# Nanobody design against a gamma-butyrobetaine hydroxylase-like N-terminal domain-containing protein

The target, from *Anatilimnocola*: MSADFATIPPQSVRRDHSAGVLHIAWHDGLAAAVKYPLVRVACSCARCVDEVTGKRLIDITDIDPLVIAQELQGVGSYAIRIQWSDGHNTGLYTWPQLRALSESSVA

The starting nanobody, numbered sequentially rather than by an antibody scheme: QVQLQESGGGLVQAGGSLRLSCAASGSIFGIILEGWYRQAPGKQREFVAISVGGYTIYAGSVKGRFTISRDNAKNTVYLQMNSLEPEDTAVYYCNVVMGKGSYWGQGTQVTVSA

Predicted structure:
């Protein structure tokens, strides 16, 4: 059941700049390569999503297809922060979000 | 706190169509990512569709037949299912990611008869 992974960090998260993907391994055995633009467009910060209306302020066409994740930083036990090559660094990516992206990237 | 209610399931003949709805109730900030999953008897829950940032992704088995959409004013997520096949028979679950949380509905049964 994938719903309960929101409380547990994945087993690993690794950048792969040559392939342009974030490799994410989960404790139930799921392993995914999630393209950097897909991770980037999923940003939930106030610059990317209007918190009052829920309207996303960016979409995939706004994202440099060659964007890379320059740094990853753990945030508590519930998320990572990513510093992107486009200068964006305000977003948190929670485990449920990363899990959903992972599941869509292996199907 | 968000509660999700799915509706629109039922019995349909192969080749038919159904539209599933997933209404969010309670205090709602914007949905970051929404999705649909399904679980057939004796099988693990599987991915059907997600939408994020203007990008939609579908499982290969439903691509071209199913369409995910959202009405932000109603805080409702939809799954339009066309050209239904008996293999689509399952309980369908709506999922939304908002803030730090992931929220799931209780599921709606879809049964496709030959």
């Amino acid at each position: 059941m994938s719903a309960d992974f929101a409380t547990i960090p994945p087993q690993s998260v690794r950048r792969d700049h040559s392939a342009g993907v974030l490799h994410i391994a989960w404790h139930d055995g799921l392993a995914a390569a999630v393209k950097y633009p897909l991770v980037r467009v999923a940003c939930s910060c106030a610059r990317c999503v209007d918190e009052v209306t829920g309207k996303r302020l960016i979409d995939i066409t706004d994202i440099d297809p060659l964007v890379i994740a320059q740094e990853l930083q753990g945030v508590g036990s519930y998320a990572i922060r990513i510093q992107w090559s486009d200068g964006h660094n305000t977003g948190l990516y929670t485990w449920p979000q990363l899990r959903a992206l992972s599941e869509s990237s292996v199907a | 706190q968000v509660q999700l209610q799915e509706s629109g399931g039922g019995l349909v003949q192969a080749g038919g169509s159904l539209r599933l709805s997933c209404a969010a109730s309670g205090s709602i900030f914007g949905i970051i990512l929404e999705g649909w999953y399904r679980q057939a008897p004796g099988k693990q829950r599987e991915f059907v569709a997600i939408s994020v940032g203007g990008y939609t992704i579908y499982a290969g088995s439903v691509k071209g037949r199913f369409t995910i959409s959202r009405d932000n004013a109603k805080n409702t997520v939809y799954l339009q299912m066309n050209s239904l096949e008996p293999e689509d028979t399952a309980v369908y679950y709506c999922n939304v990611v908002m803030g730090k949380g992931s929220y799931w509905g209780q599921g709606t049964q879809v049964t496709v008869s030959a």

All structures here are predicted, and every binding outcome is computed from them rather than measured.

## Step 1: I50A and G54P

How would binding shift if the nanobody took on I50A and G54P, both in CDR2?

It is predicted to weaken sharply. In the starting design, our first reference, binder Ile50 rests against target Ser104, while binder Gly54 only grazes target Asp59. The variant cannot be placed reliably on the target. Alanine removes packing surface and proline restricts the backbone, so either could be responsible. Neither is kept.

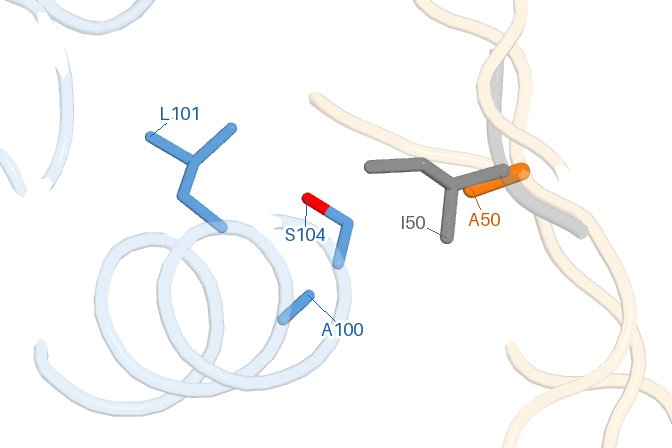
I50A near target Ala100, Leu101 and Ser104, overlaid on the reference pose, with the old side chain gray, the new one orange and target residues blue. Throughout, dashed lines are the polar contacts of just the one model drawn; some don't hold up in repeat predictions, and the text doesn't count them.

## Step 2: I57L

Does I57L make the binder less effective?

Yes, binding is expected to weaken, and the reference stands. Ile57 in CDR2 lies against target Leu38 and Ser104, both in helices. Leucine is equally large and hydrophobic but branches farther from the backbone. With it, the binding arrangement becomes uncertain, so the contacts cannot explain the loss.

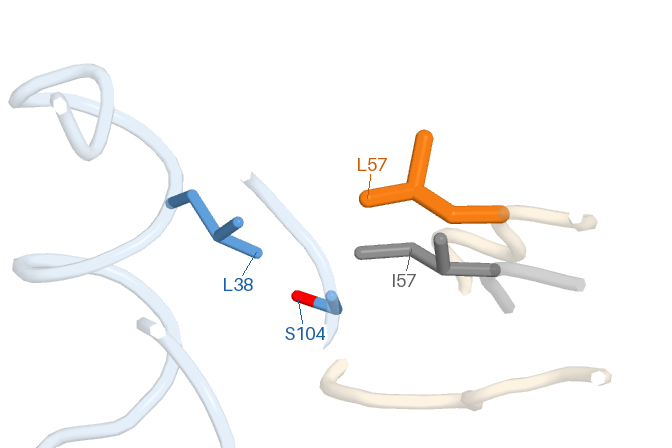
I57L with target Leu38 and Ser104.

## Step 3: F29M and G53D

Is the binder improved by F29M with G53D?

It appears not: predicted binding is far worse, and both are dropped. Phe29 in CDR1 only brushes target Glu51, whereas Gly53 in CDR2 forms a backbone-to-backbone hydrogen bond with target Ile60. No dependable complex emerges for the variant. Aspartate may crowd that close approach or repel target Asp59, but its effect cannot be separated from methionine's.

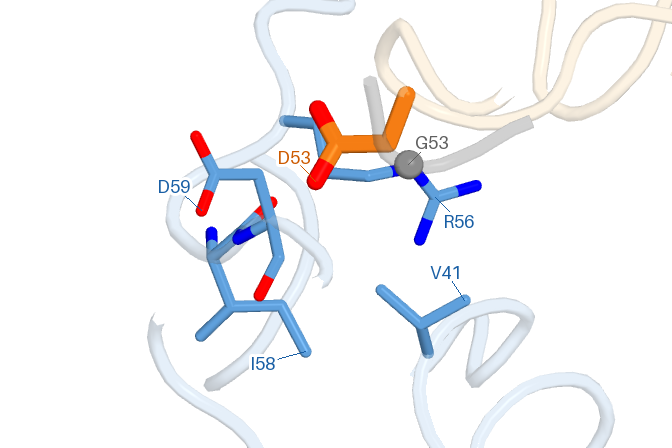
G53D overlaid on the reference pose, with target Val41, Arg56, Ile58 and Asp59.

## Step 4: I50L and G53R

What effect do I50L and G53R have on affinity?

Predicted affinity falls steeply, so the reference stays. The pair alters the binder residues touching target Ser104 and Ile60, and leaves the nanobody's placement in doubt. Opposite charges at position 53 have now both accompanied large losses, hinting that space matters more than charge, although each came with a second substitution.

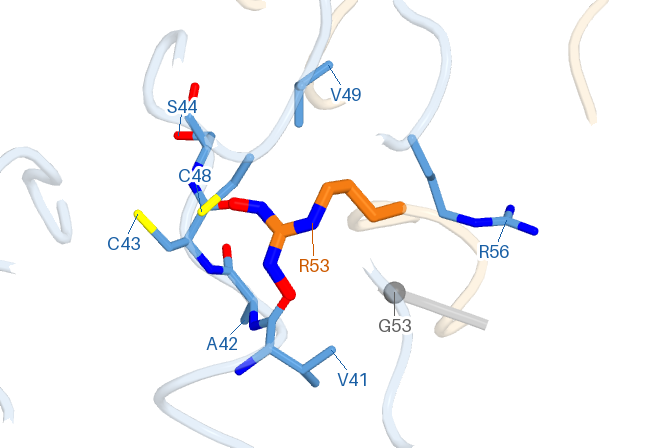
G53R with target Val41, Ala42, Ser44, Val49 and Arg56 among the surrounding residues.

## Step 5: A59P

How would binding respond to A59P?

It would likely weaken, so alanine stays. Ala59, at the end of CDR2, makes only glancing contact with target Ala107, and proline makes no consistent contact. So small a difference hardly explains the result. Proline's ring may instead disturb the binder's own backbone.

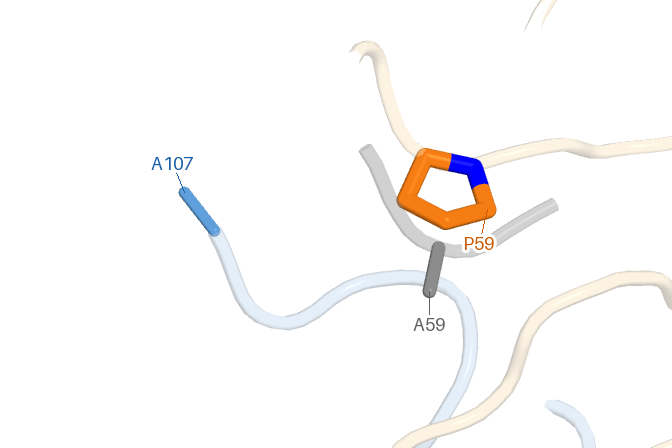
A59P with target Ala107.

## Step 6: S102Y

Does S102Y in CDR3 leave the binder less effective?

No, it is predicted to be about equally effective. Binder Ser102 packs against target Pro96. Tyrosine extends that packing to Ala6, Arg99 and Ala100 and hydrogen-bonds to Glu103. Binder Gly30 also gains backbone hydrogen bonds with target Glu51 and Val52.

However, binder Tyr37 loses its own hydrogen bond to Glu103, binder Ile57 leaves target Ser104, and binder Ile32 trades target Ser44 for Val49. Gains and losses seem to cancel, and tyrosine is not adopted.

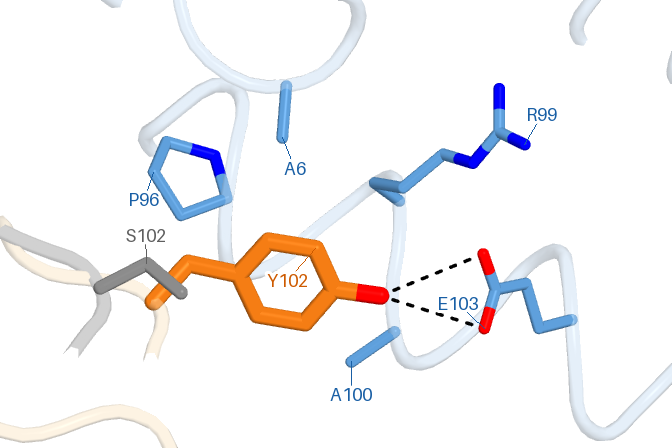
S102Y with target Ala6, Pro96, Arg99, Ala100 and Glu103.

## Step 7: G53I

Is G53I an improvement?

Apparently not: modelled binding is much worse, and glycine remains. The reference's backbone hydrogen bond to target Ile60 gives way to a complex with no trustworthy arrangement. Because this substitution comes alone, the loss belongs to position 53. A branched side chain probably does not fit where the two backbones meet, or cannot adopt the conformation glycine allows.

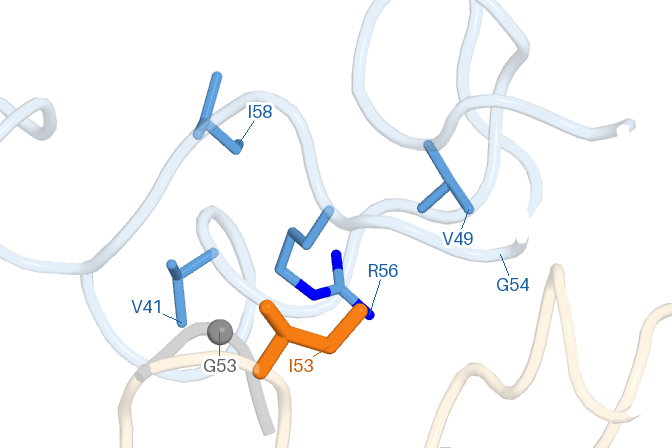
G53I overlaid on the reference pose, with target Val41, Val49, Gly54, Arg56 and Ile58.

## Step 8: G54L and V97T

What happens to affinity with G54L and V97T?

Computed affinity drops greatly, and neither is retained. Binder Gly54 sits at the edge of target Asp59, while Val97 in CDR3 packs against target Pro96 and Gln97. The variant finds no convincing position. Leucine may strain CDR2, or threonine may put a hydroxyl where a methyl group fits better. The pairing leaves this unresolved.

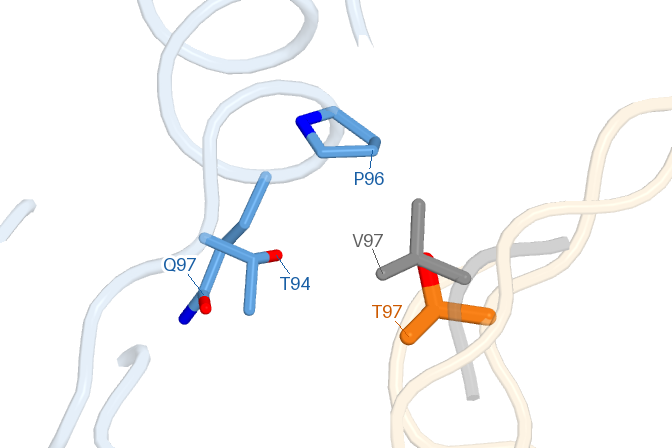
V97T overlaid on the reference pose, with target Thr94, Pro96 and Gln97.

## Step 9: I50V

How would binding change with I50V?

It would probably change very little, and the reference keeps isoleucine. Valine is one carbon shorter, reducing the packing against target Ser104 to a light touch. That contact thus appears dispensable. Valine retains isoleucine's branching next to the backbone, which the earlier alanine and leucine lack, but their partner substitutions prevent a clean comparison.

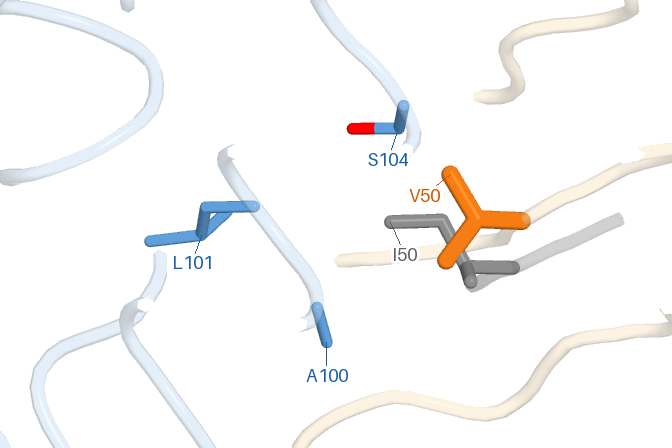
I50V with target Ala100, Leu101 and Ser104.

## Step 10: L33A

Does L33A in CDR1 reduce the binder's effectiveness?

Yes, predicted binding is weaker, and leucine stays. Binder Leu33 nestles against Ala100 and Leu101 on a target helix, while alanine hardly reaches Ala100. Binder Val52 picks up Leu101 and binder Gly99 gains a backbone hydrogen bond to target Thr94, but the backbone hydrogen bonds from binder Ile32 to target Arg56 and binder Gly53 to target Ile60 disappear. Leucine's hydrophobic bulk seems to help seat both CDR1 and CDR2.

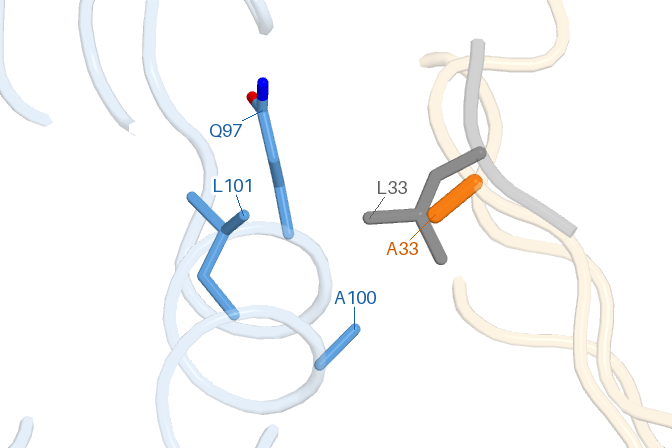
L33A with target Gln97, Ala100 and Leu101.

## Step 11: K100A and S102A

Do K100A and S102A improve the binder?

It appears not: predicted binding stays about level, and the reference is unchanged. Lys100 in CDR3 skims target Tyr78, Thr94 and Pro96, and alanine still skims Thr94 and Pro96. At binder position 102, packing on Pro96 fades to a graze, while binder Gly99 gains a backbone hydrogen bond to Thr94. Both original side chains seem to contribute little, unless that bond offsets their removal.

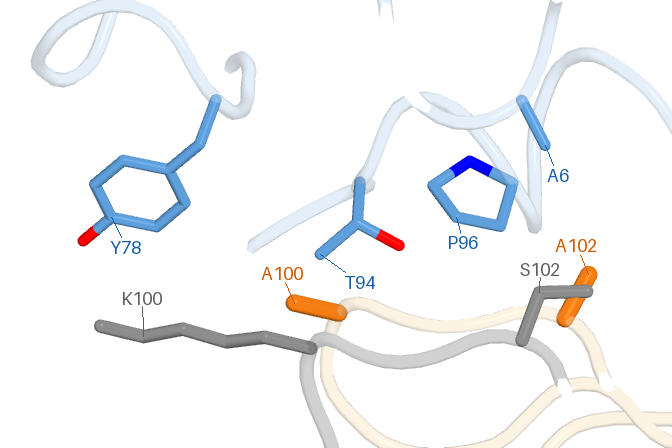
K100A and S102A with target Ala6, Tyr78, Thr94 and Pro96.

## Step 12: V52Y and I57V

How do V52Y and I57V, both in CDR2, affect affinity?

A large decrease is predicted, and both are discarded. Binder Val52 fits against target Ala42, and binder Ile57 against target Leu38 and Ser104. The variant has no well-defined binding mode. Tyrosine may be too large for valine's place against the helix, though the shorter side chain at 57 could also contribute.

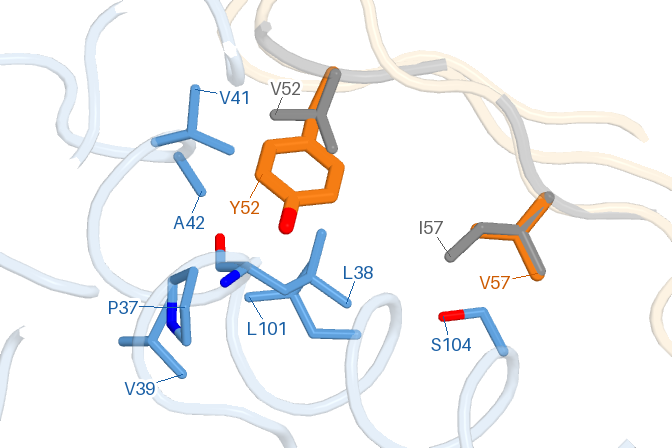
V52Y and I57V overlaid on the reference pose, with target Leu38, Val41, Ala42, Leu101 and Ser104 among the residues drawn.

## Step 13: F29S and I57E

How would binding shift with F29S and I57E?

It is predicted to strengthen greatly, and this variant becomes the reference. Where binder Phe29 merely brushed target Glu51, serine hydrogen-bonds to that loop residue's backbone. Binder Glu57 gives up isoleucine's packing on target Leu38 and only grazes Ser104. Framework Phe47 gains packing on target Glu103, while binder Ser102 loosens from target Pro96.

A small polar side chain plausibly suits the target's exposed backbone better than an aromatic ring. The contacts offer no clear benefit for glutamate, but neither substitution is tested alone, so the credit belongs to the pair.

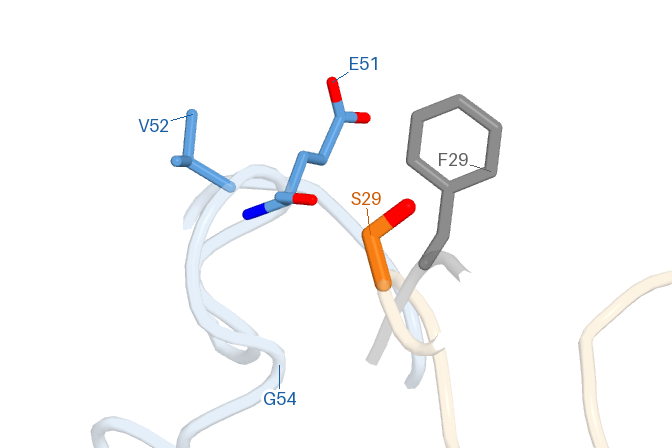
F29S with target Glu51, Val52 and Gly54.

## Step 14: L33H and S102M

Do L33H and S102M make the binder less effective?

Yes, far less in the prediction, so the reference with Ser29 and Glu57 stands. In it, binder Leu33 covers target Ala100 and Leu101, and binder Ser102 scarcely meets target Pro96. The variant's position on the target is unresolved. Polar histidine on a hydrophobic patch is the likelier cause, since position 102 has tolerated tyrosine and alanine, but methionine is not ruled out.

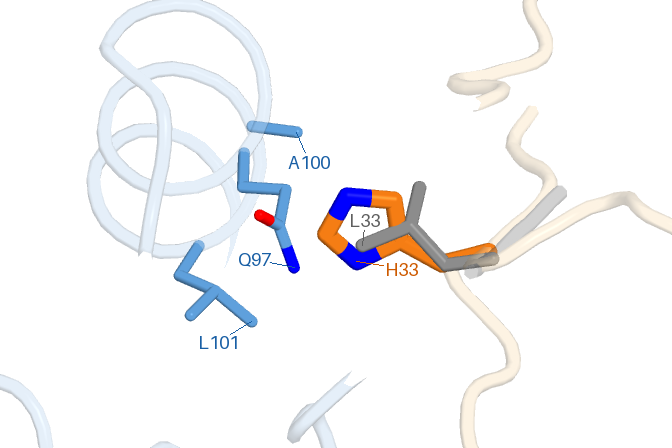
L33H with target Gln97, Ala100 and Leu101.

## Step 15: S102R

Is the binder improved by S102R?

It appears so: predicted binding strengthens, and arginine joins the reference. Serine barely reaches target Pro96, whereas arginine lies along Pro96 and Ala100 and forms a salt bridge with Glu103. These gains apparently outweigh the nearby positive charge of target Arg99. Tyrosine also reached Glu103 in an earlier reference, but cost binder Tyr37 its hydrogen bond there. Arginine adds a charge pair while preserving that bond.

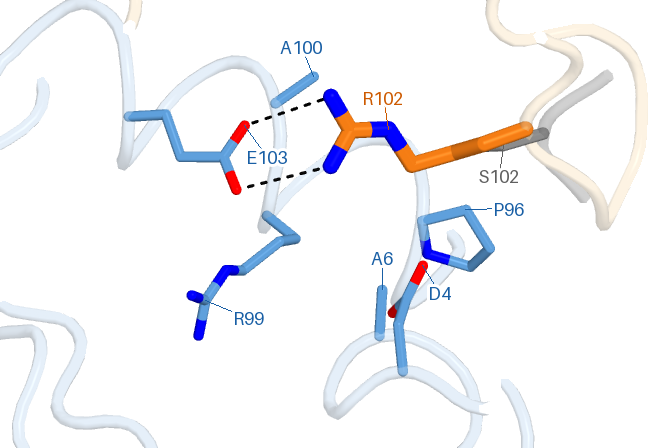
S102R with target Asp4, Ala6, Pro96, Arg99, Ala100 and Glu103.

## Step 16: L33F and G53S

What effect do L33F and G53S have on affinity?

Predicted affinity decreases, and neither is kept. Binder Phe33 retains leucine's contacts with target Ala100 and Leu101 and adds Ala42 and Gln97. Binder Ser53 keeps the backbone bond to target Ile60 and adds a hydrogen bond to Arg56. Yet binder Ile32 loses its backbone bond to Arg56, binder Val52 its packing on target Val41, and binder Lys100 its packing on target Tyr78. Either larger side chain may be nudging its neighbors out of place.

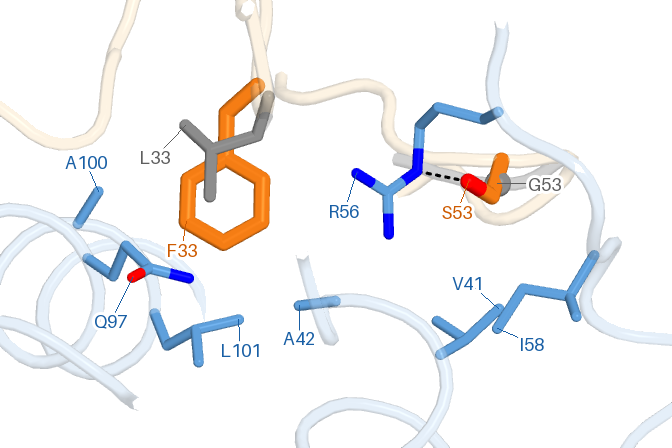
G53S and L33F with target Val41, Ala42, Arg56, Ile58, Gln97, Ala100 and Leu101.

## The resulting design

The best design carries F29S, I57E and S102R, has a confidently modelled interface, and is predicted to bind far better than the start.

Its sequence: QVQLQESGGGLVQAGGSLRLSCAASGSISGIILEGWYRQAPGKQREFVAISVGGYTEYAGSVKGRFTISRDNAKNTVYLQMNSLEPEDTAVYYCNVVMGKGRYWGQGTQVTVSA

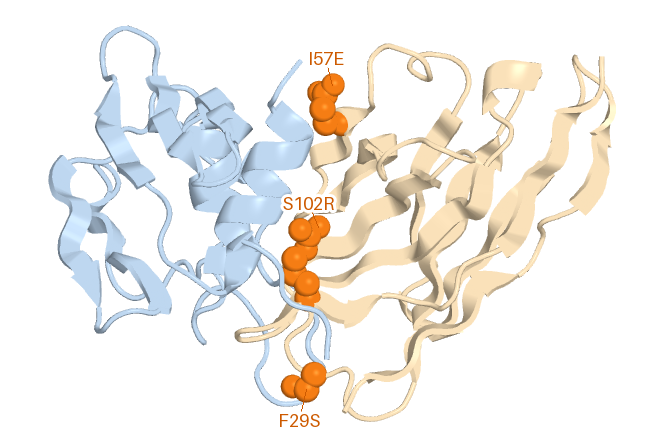
The final complex, with the target pale blue, the binder pale orange and the side chains that differ from the start as orange spheres.

## What the predictions favor

On the target helix spanning Pro96 to Ser104, the predictions favor hydrophobic packing flanked by polar contacts to Glu103. Binder Leu33 covers Ala100 and Leu101, Arg102 supplies the salt bridge, and Tyr37 the hydrogen bond. Binder Ile32, Phe47 and Val97 complete the packing, though none is tested alone. Isoleucine and valine serve about equally at binder position 50.

Near target Val41, Ala42, Arg56 and Ile60, they favor a compact CDR2 that keeps binder Val52 and Gly53 and preserves the backbone hydrogen bonds from Gly53 and Ile32. They also favor binder Ser29, which bonds to the backbone of target Glu51, together with Glu57.

They disfavor alanine at binder position 33, isoleucine at 53, leucine at 57 and proline at 59. Every other replacement at 33 or 53, and those at 52, 54 and 97, also accompanies a predicted loss, though only in pairs. Added contacts seem to help most when the existing ones survive.